# Side-chain replacements in a minibinder against Chitiniphilus thioredoxin

Target, thioredoxin from Chitiniphilus: MQPSPEPIALLDPWTDARRIAERLNQADTRACLVLGAQAWCEKCRALYPGLVEAALAEQQRHPLHLWLWLDLEDHAEFIGDYLPEDLPELLCFERGQLIHRRVLEPGADLAGLPPTGAGSANDPAVAILQSLRQANWGA

Starting binder, 64 residues: PYEEIRIARRIAFKVLPEYLDEHPDISLEDLERYAAEKFPELKDDKSFNRLTSYMYFHIKRERQ

Modelled complex:
Amino acid sequence: MQPSPEPIALLDPWTDARRIAERLNQADTRACLVLGAQAWCEKCRALYPGLVEAALAEQQRHPLHLWLWLDLEDHAEFIGDYLPEDLPELLCFERGQLIHRRVLEPGADLAGLPPTGAGSANDPAVAILQSLRQANWGA
Amino acid sequence: PYEEIRIARRIAFKVLPEYLDEHPDISLEDLERYAAEKFPELKDDKSFNRLTSYMYFHIKRERQ
């Protein structure tokens, strides 16, 4: 059995809602969210193709890692009041806790694993994860 | 369905950036005045004003 070749890398909460929710409700799934603004963030547009490639490579090494692109306008309902300090911003979660936050820069190494960090269940960004766990957005 | 929830976000993150592209030297104060005149229902919305400032300063930092 082989996975679908294309939609796995950067999922869209509006079209992949069930897959996202099912994956997030499994234990020990790492979820990596990249927040950006395609309409006005030049850095976001410039980094986006590399993010797709990095996410694909990461999922081949770690099939349980989930990578999502969240646009501050298109996905506003999932993001709520959270605003990154700068864009694009990577947020990584394990077991419902934020374990890594990093603003992505041009030329940064996007391959490989996000660094580990101390988990936080109280960070405001955790609400984004909770919204994504509600599978009924598109179903 | 959810597009109505996103009106302030769409205006701040799609509509106003296009205006800023057409008026690249506009100050934040003048951009906020334009937005208040064109979208008066958002004039005193603190979330909308926060989003507008966030977008404005990001674009200005990128184009220094």

The site on the target combined an exposed tryptophan, W40, and its neighbor C41 with the nonpolar loop residues L72, L83, P84 and L87. Acidic residues bordered it, among them E42, E73, D74, E77, D81 and D86. In the starting complex, binder helix 1 ran from target E77 past E73 to W40, while helix 3 lay against W40 and the loop spanning D81 to L87.

No binder described here was made or assayed, and all structures and binding effects were computed. Each step applied one or more replacements to the template, meaning the best design up to that point, and was judged against it.

## Helix 1 and the aromatic contacts

With R6Y+F13H+Y54R, the binder was predicted to bind far less avidly, and no reliable pose emerged. In the template, binder R6 had formed a salt bridge with target E77, and F13 had rested on target W40, L72 and E73. Binder Y54 had filled the patch formed by target W40, L72, L83, P84 and L87. The step removed a complementary charge and made two nonpolar contacts more polar, any of which could have been responsible.

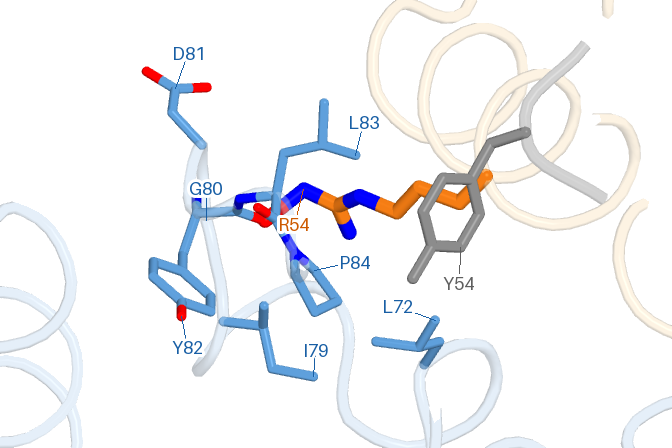
Y54R near target L72, L83 and P84, with the old side chain in gray, the new one in orange and target residues in blue. The close-ups each come from a single predicted structure, whose polar contacts are dashed; the description keeps to bonds found in a majority of the models.

On the computed evidence, Y2W+F13L+I59Q was a large loss for binding. Binder Y2 had touched target E77 and W137, while binder F13 and I59 had both met target W40. A smaller side chain at 13 and a polar one at 59 may have left that tryptophan poorly covered, but the variant could not be placed with confidence and the replacements could not be separated.

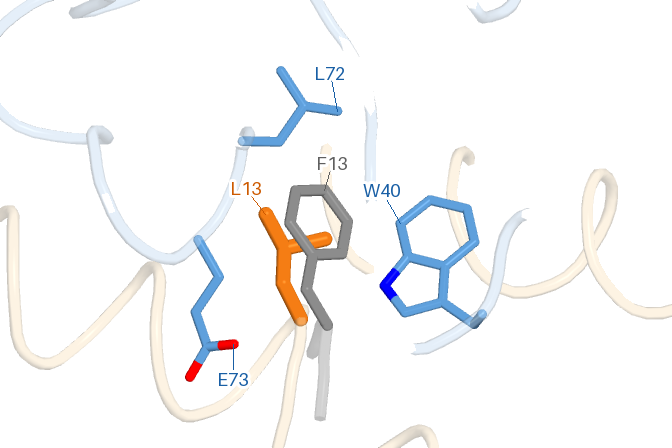
F13L beside target W40, L72 and E73.

Here R9E, alone in helix 1, lowered predicted binding. The arginine had hydrogen-bonded to the backbone of target L72 and G80 and lain against E73 and A76, whereas the glutamate only grazed E73. Binder R10 switched its salt bridge from target E73 to D74, and binder R50 gained one with D81, but F13 lost its backbone hydrogen bond to target W40 and its contact with L72. A carboxylate was probably ill suited here, since it could not donate hydrogen bonds and faced an already acidic surface.

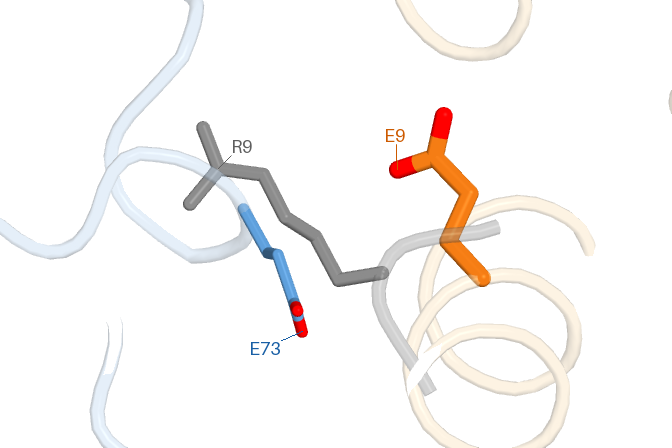
R9E near target E73, with the earlier binder superimposed on the new pose.

F13M improved predicted binding. The methionine stayed against target W40 and E73, although the contact with L72 and the backbone hydrogen bond to W40 disappeared. Nearby, binder R6 moved its salt bridge from target E77 to D74 and reached target W14, while R9 took up the pairing with E77. A flexible nonpolar chain may have let helix 1 settle more favorably against the acidic residues. This variant became the template.

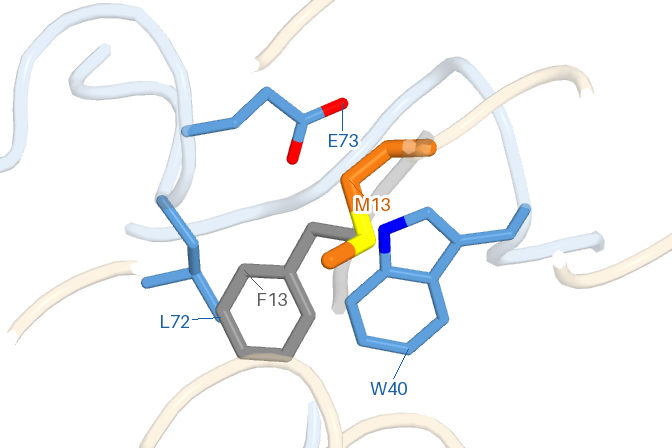
F13M with target W40, L72 and E73.

R9H+E62R+R63G gave what was likely a far poorer binder than the template, with no dependable pose. Binder R9 had been bridging to target E77 and hydrogen-bonding to the backbone of E73, roles that a shorter, mostly neutral histidine would struggle to fill. In helix 3, E62 had sat near the like-charged target E42, and R63 had made no lasting contact. Any benefit from reversing the charge at 62 was hidden, perhaps by the loss of R9 or by glycine destabilizing the helix.

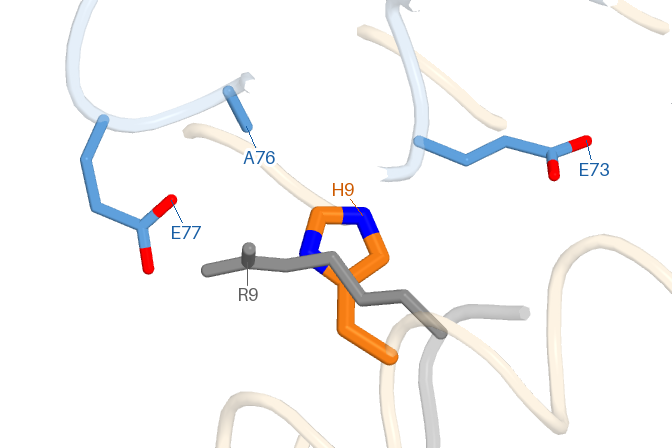
R9H near target E73, A76 and E77.

## Helix 3 and the loop from D81 to L87

With L51F+Y54H+R61G, the binder was expected to hold the target far less tightly, and its position was left unresolved. Binder L51 had contacted target L72 and E73, Y54 had covered the nonpolar patch and hydrogen-bonded to the P84 backbone, and R61 had paired with target D86. Crowding at 51, a smaller and more polar ring at 54, and removal of the salt bridge were all plausible causes.

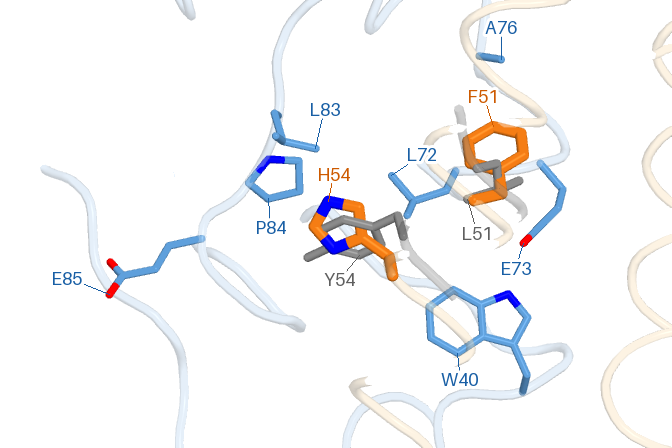
Y54H+L51F among target W40, L72, E73, L83 and P84.

As modelled, R50M was neutral for binding, and the template was kept. The arginine had formed a salt bridge with target D81 and leaned on L83, and the methionine lay against both without the charge. Binder K46 picked up a salt bridge to D81, and R6 gained a hydrogen bond to the backbone of target D74. The charge at 50 therefore seemed dispensable, possibly because a neighbor could supply it.

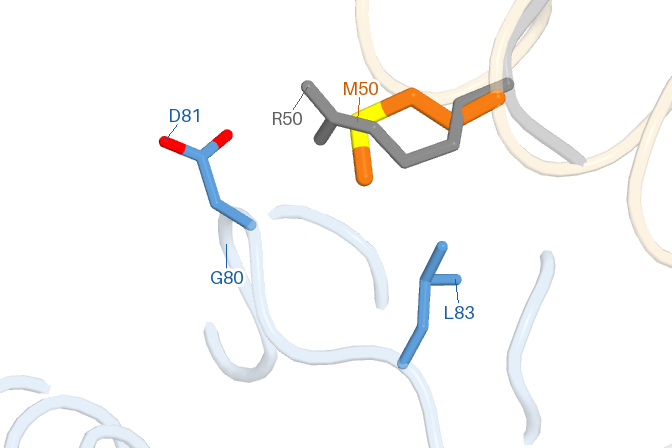
R50M beside target G80, D81 and L83.

## The acidic border and target W40

Here R6W+R9N+E62R reduced predicted binding, and the binder adopted a different pose. Binder R6 and R9 had paired with target D74 and E77. In the new arrangement, binder W6 met target K43 and P106, N9 only brushed target W40, and R62 lay against target D81, far from the earlier position near E42. The two helix 1 arginines may have helped fix the binder's orientation, although the replacement at 62 could also have contributed to the move.

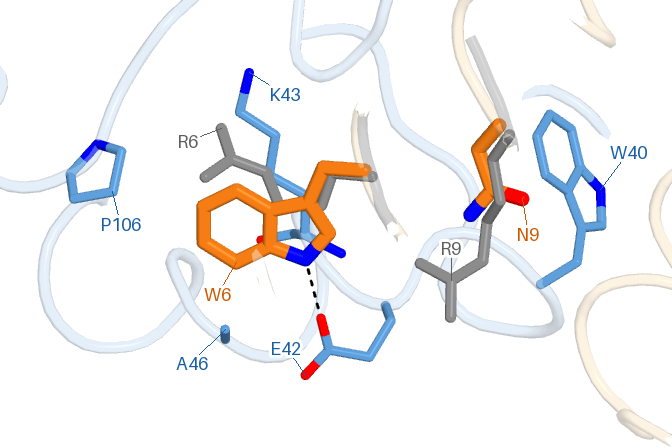
R6W+R9N near target W40, K43 and P106, with the earlier binder overlaid on the new pose.

M55Y, in helix 3, sharply weakened predicted binding. The tyrosine contacted target W40 just as the methionine had. Binder P17 lost its contact with that tryptophan, while R6 gained a hydrogen bond to the backbone of target D74. These small shifts did not account for the size of the loss. One possibility was that a rigid ring fitted less well than methionine among the side chains surrounding W40.

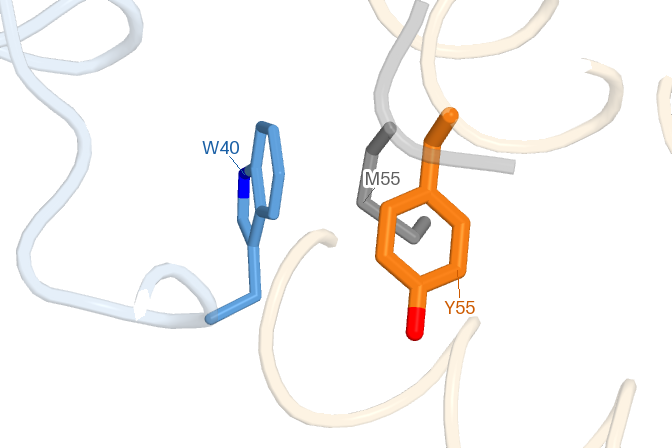
M55Y next to target W40.

I5V+R9F+Y54S produced a binder predicted to be much poorer than the template, for which no credible pose was found. Binder I5 had made only marginal contact with target E77, so the other replacements were the likelier causes. Phenylalanine at 9 could not maintain the salt bridge to E77, and serine at 54 was too small to cover the patch between target W40 and L83.

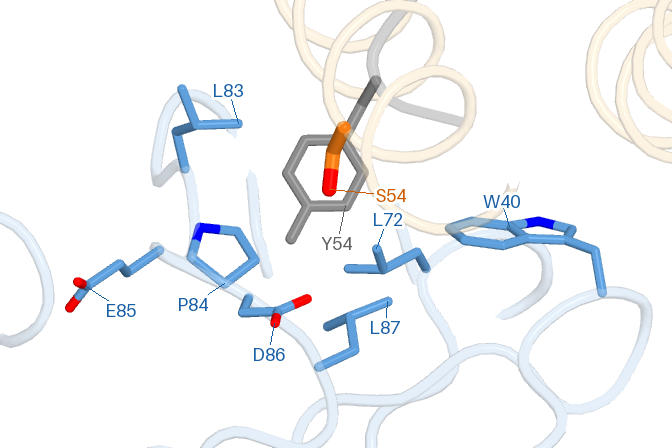
Y54S with target W40, L72, L83, P84 and L87.

With R6Y+R10H+E62Y, the modelled binder bound far less avidly. Binder R6 and R10 had both formed salt bridges with target D74. The tyrosine at 6 kept the contact with target W14 and hydrogen-bonded to E77, but H10 scarcely reached E73, and binder Y2 lost touch with target W14. Binder Y62 gained contacts with target W40 and C41, along with hydrogen bonds to D86 and the L87 backbone. These additions apparently could not make up for leaving D74 without its charged partners.

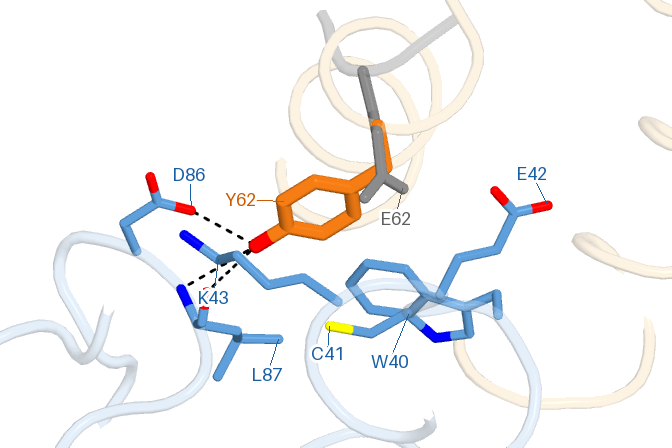
E62Y among target W40, C41, E42, D86 and L87.

By prediction, R6N+M13F+E62K was a heavy loss for binding and yielded no trustworthy pose. It removed the salt bridge from binder R6 to target D74, restored phenylalanine against target W40 and E73, and put a positive charge where E62 had faced target E42. Undoing F13M probably cost something. However, the starting design had docked with F13 in place, so the other replacements were likely involved too.

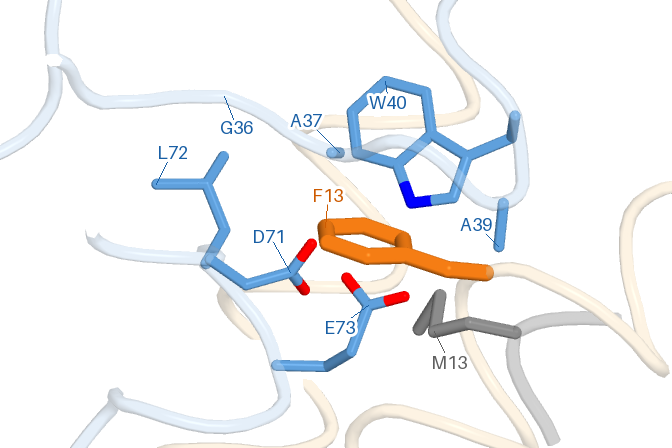
M13F near target W40, L72 and E73, with the variant superimposed on the earlier design's pose.

Here R50F+M55L+E62D lowered computed binding. Binder F50 made only slight contact with target D81, giving up the arginine's salt bridge and its contact with L83. Binder L55 still met target W40, and D62 had no persistent partner. The salt bridge from binder R6 to target D74 was also lost. Because R50M had been tolerated, the missing charge at 50 was an unlikely explanation by itself, and a poorer fit at 50 or 55 may have mattered more.

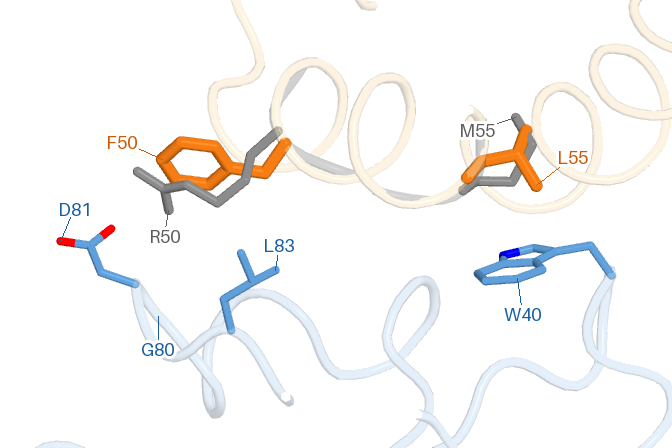
R50F+M55L with target W40, D81 and L83.

## The rim around target C41 and E42

L51I+F57S+H58Y strengthened predicted binding. Binder I51 retained the leucine's contacts with target L72 and E73, and position 57 had no regular contact in either form. At 58, the histidine had touched target W40 and hydrogen-bonded to D86, whereas the tyrosine gave up that bond and lay across both W40 and C41. Binder I59 lost contact with W40, and R6 gained a hydrogen bond to the target D74 backbone. Broader coverage by Y58 was a plausible source of the gain, though it was not tested alone. All three replacements entered the template.

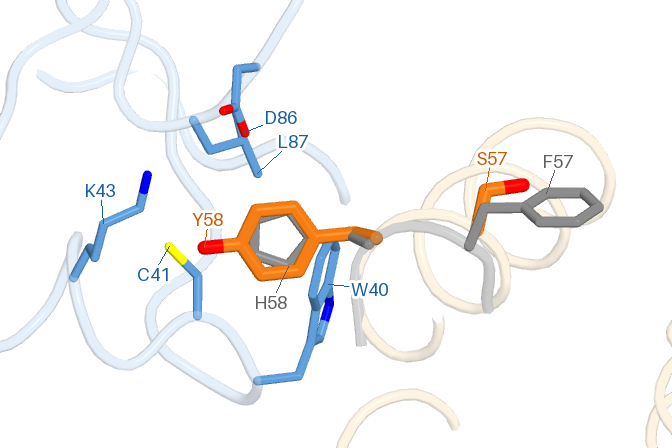
H58Y+F57S near target W40, C41, D86 and L87.

I7K+P17G+D21R gave what was likely a better binder than the template. Position 7 stayed clear of the target, and G17 kept only a trace of the proline's contact with target W40. Binder D21 had had no partner, but R21 hydrogen-bonded to the W40 backbone and lay against target E42. Binder P1 also reached target G138 and R6 rested against D74, although E62 sat close to the like-charged E42. A long cationic side chain at 21 would suit this acidic rim, but its share of the gain was not isolated. This variant was adopted as the template.

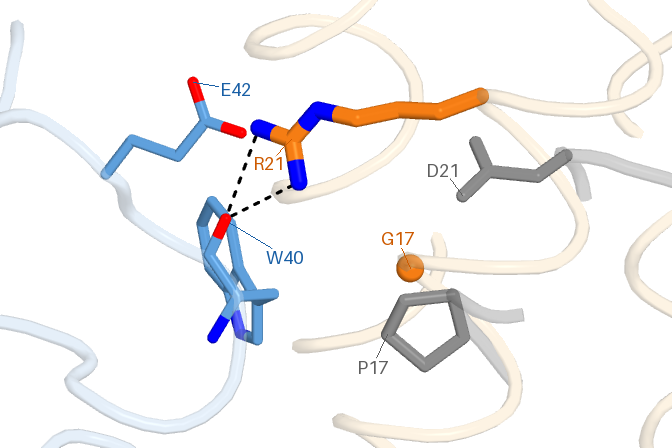
D21R+P17G beside target W40 and E42.

## The nonpolar patch and its surroundings

With L31F+S47A+Y54F, the binder was predicted to bind much as before, so the template stood. Position 31, in helix 2, remained away from the target, and position 47 only skimmed target A76 as either residue. Binder F54 kept the contacts with target W40, L72, L83, P84 and L87 while losing the hydrogen bond to the P84 backbone. This suggested that the ring mattered more than its hydroxyl group.

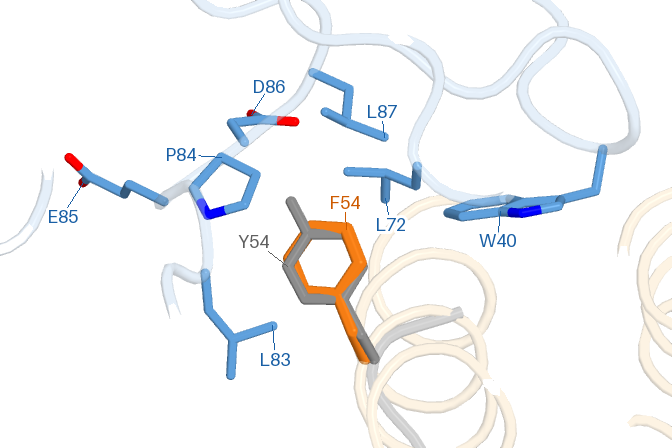
Y54F against target W40, L72, L83, P84 and L87.

In the calculations, A36V made no appreciable difference to binding and was not retained. Neither alanine nor valine at this helix 2 position made sustained contact with the target, and the binder appeared to accommodate the extra bulk.

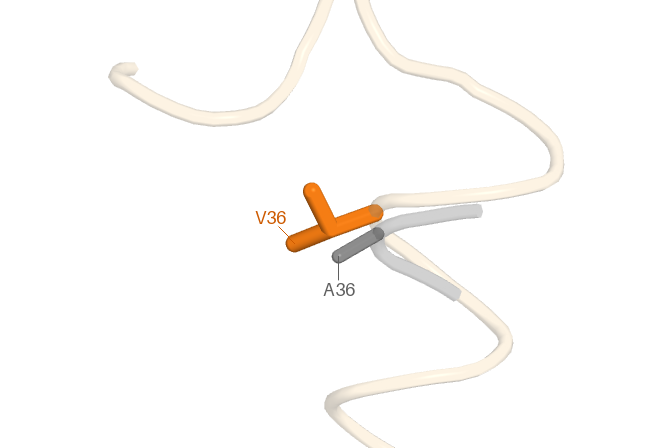
A36V, with no target residue near enough to be drawn.

Here M13Q+R21F+Y58W decreased predicted binding. Binder Q13 kept the contact with target E73 but lost W40, and F21 made neither of the arginine's contacts with target W40 and E42. Binder W58 still covered W40 and C41 and gained a hydrogen bond to target D86, but lost the contact that Y58 had by then made with L87. Binder P1 left target G138, R9 lost its hydrogen bond to the E73 backbone, and E62 lay near target D86 instead of E42. Reduced engagement of W40 by helix 1 was a reasonable explanation, though no single replacement could be blamed.

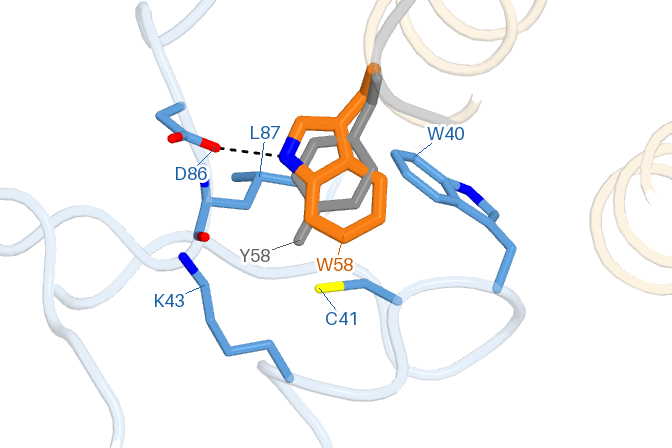
Y58W with target W40, C41, D86 and L87.

P1S+I11E+Y54F left predicted binding essentially unchanged, and the template was kept. Binder S1 lost the proline's contact with target G138, and position 11 stayed out of the interface. F54 again preserved the nonpolar contacts without the hydrogen bond to the target P84 backbone, supporting the inference that the hydroxyl contributed little.

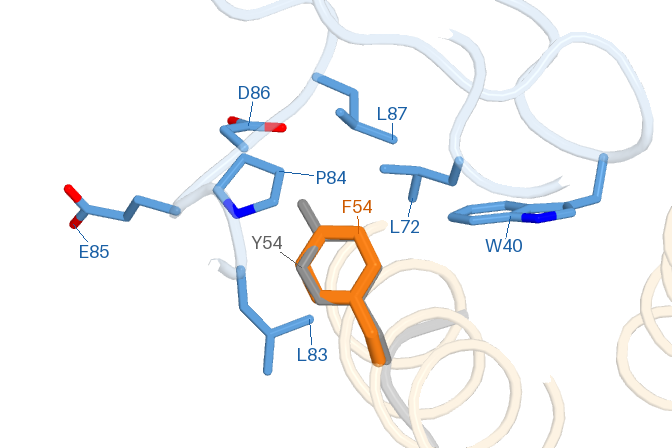
Y54F amid target W40, L72, L83, P84 and L87.

## The resulting interface

The best design carried I7K+F13M+P17G+D21R+L51I+F57S+H58Y. It was predicted to bind far better than the starting binder, and its interface was modelled with confidence.

Final binder: PYEEIRKARRIAMKVLGEYLREHPDISLEDLERYAAEKFPELKDDKSFNRITSYMYSYIKRERQ

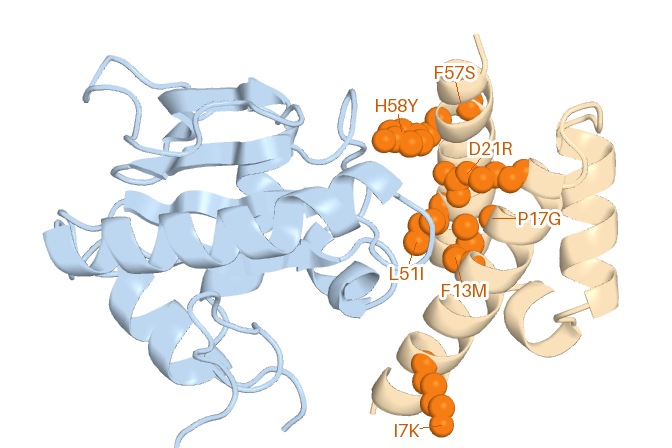
The whole final complex, with the target in pale blue, the binder in pale orange and side chains that differ from the start as orange spheres.

The predictions favored a nonpolar center built around target W40. At binder position 54 they favored a six-membered aromatic ring reaching across to target L72, L83, P84 and L87, with tyrosine and phenylalanine performing comparably. Methionine was preferred to phenylalanine at 13 and to tyrosine at 55, each in a single-replacement comparison. Tyrosine at 58, covering target W40, C41 and L87, and isoleucine at 51, against L72 and E73, were supported only as part of a combination.

Around that center, the predictions favored long, positively charged side chains: binder R6 and R10 facing target D74, R9 facing E73 and E77, R21 at the W40 backbone and E42, and R61 facing D86. Of these, only R9 was shown on its own to matter. Position 50 accepted either arginine or methionine against target D81 and L83.

The clearest things to avoid were an acidic residue at binder position 9 and a bulky ring at 55. Small or strongly polar residues at 54 and removal of the helix 1 arginines at 6 or 10 also accompanied predicted losses, though always alongside other replacements. Binder E62 remained near the like-charged target E42, but no variant that replaced it was predicted to bind better, and its own effect remained unresolved.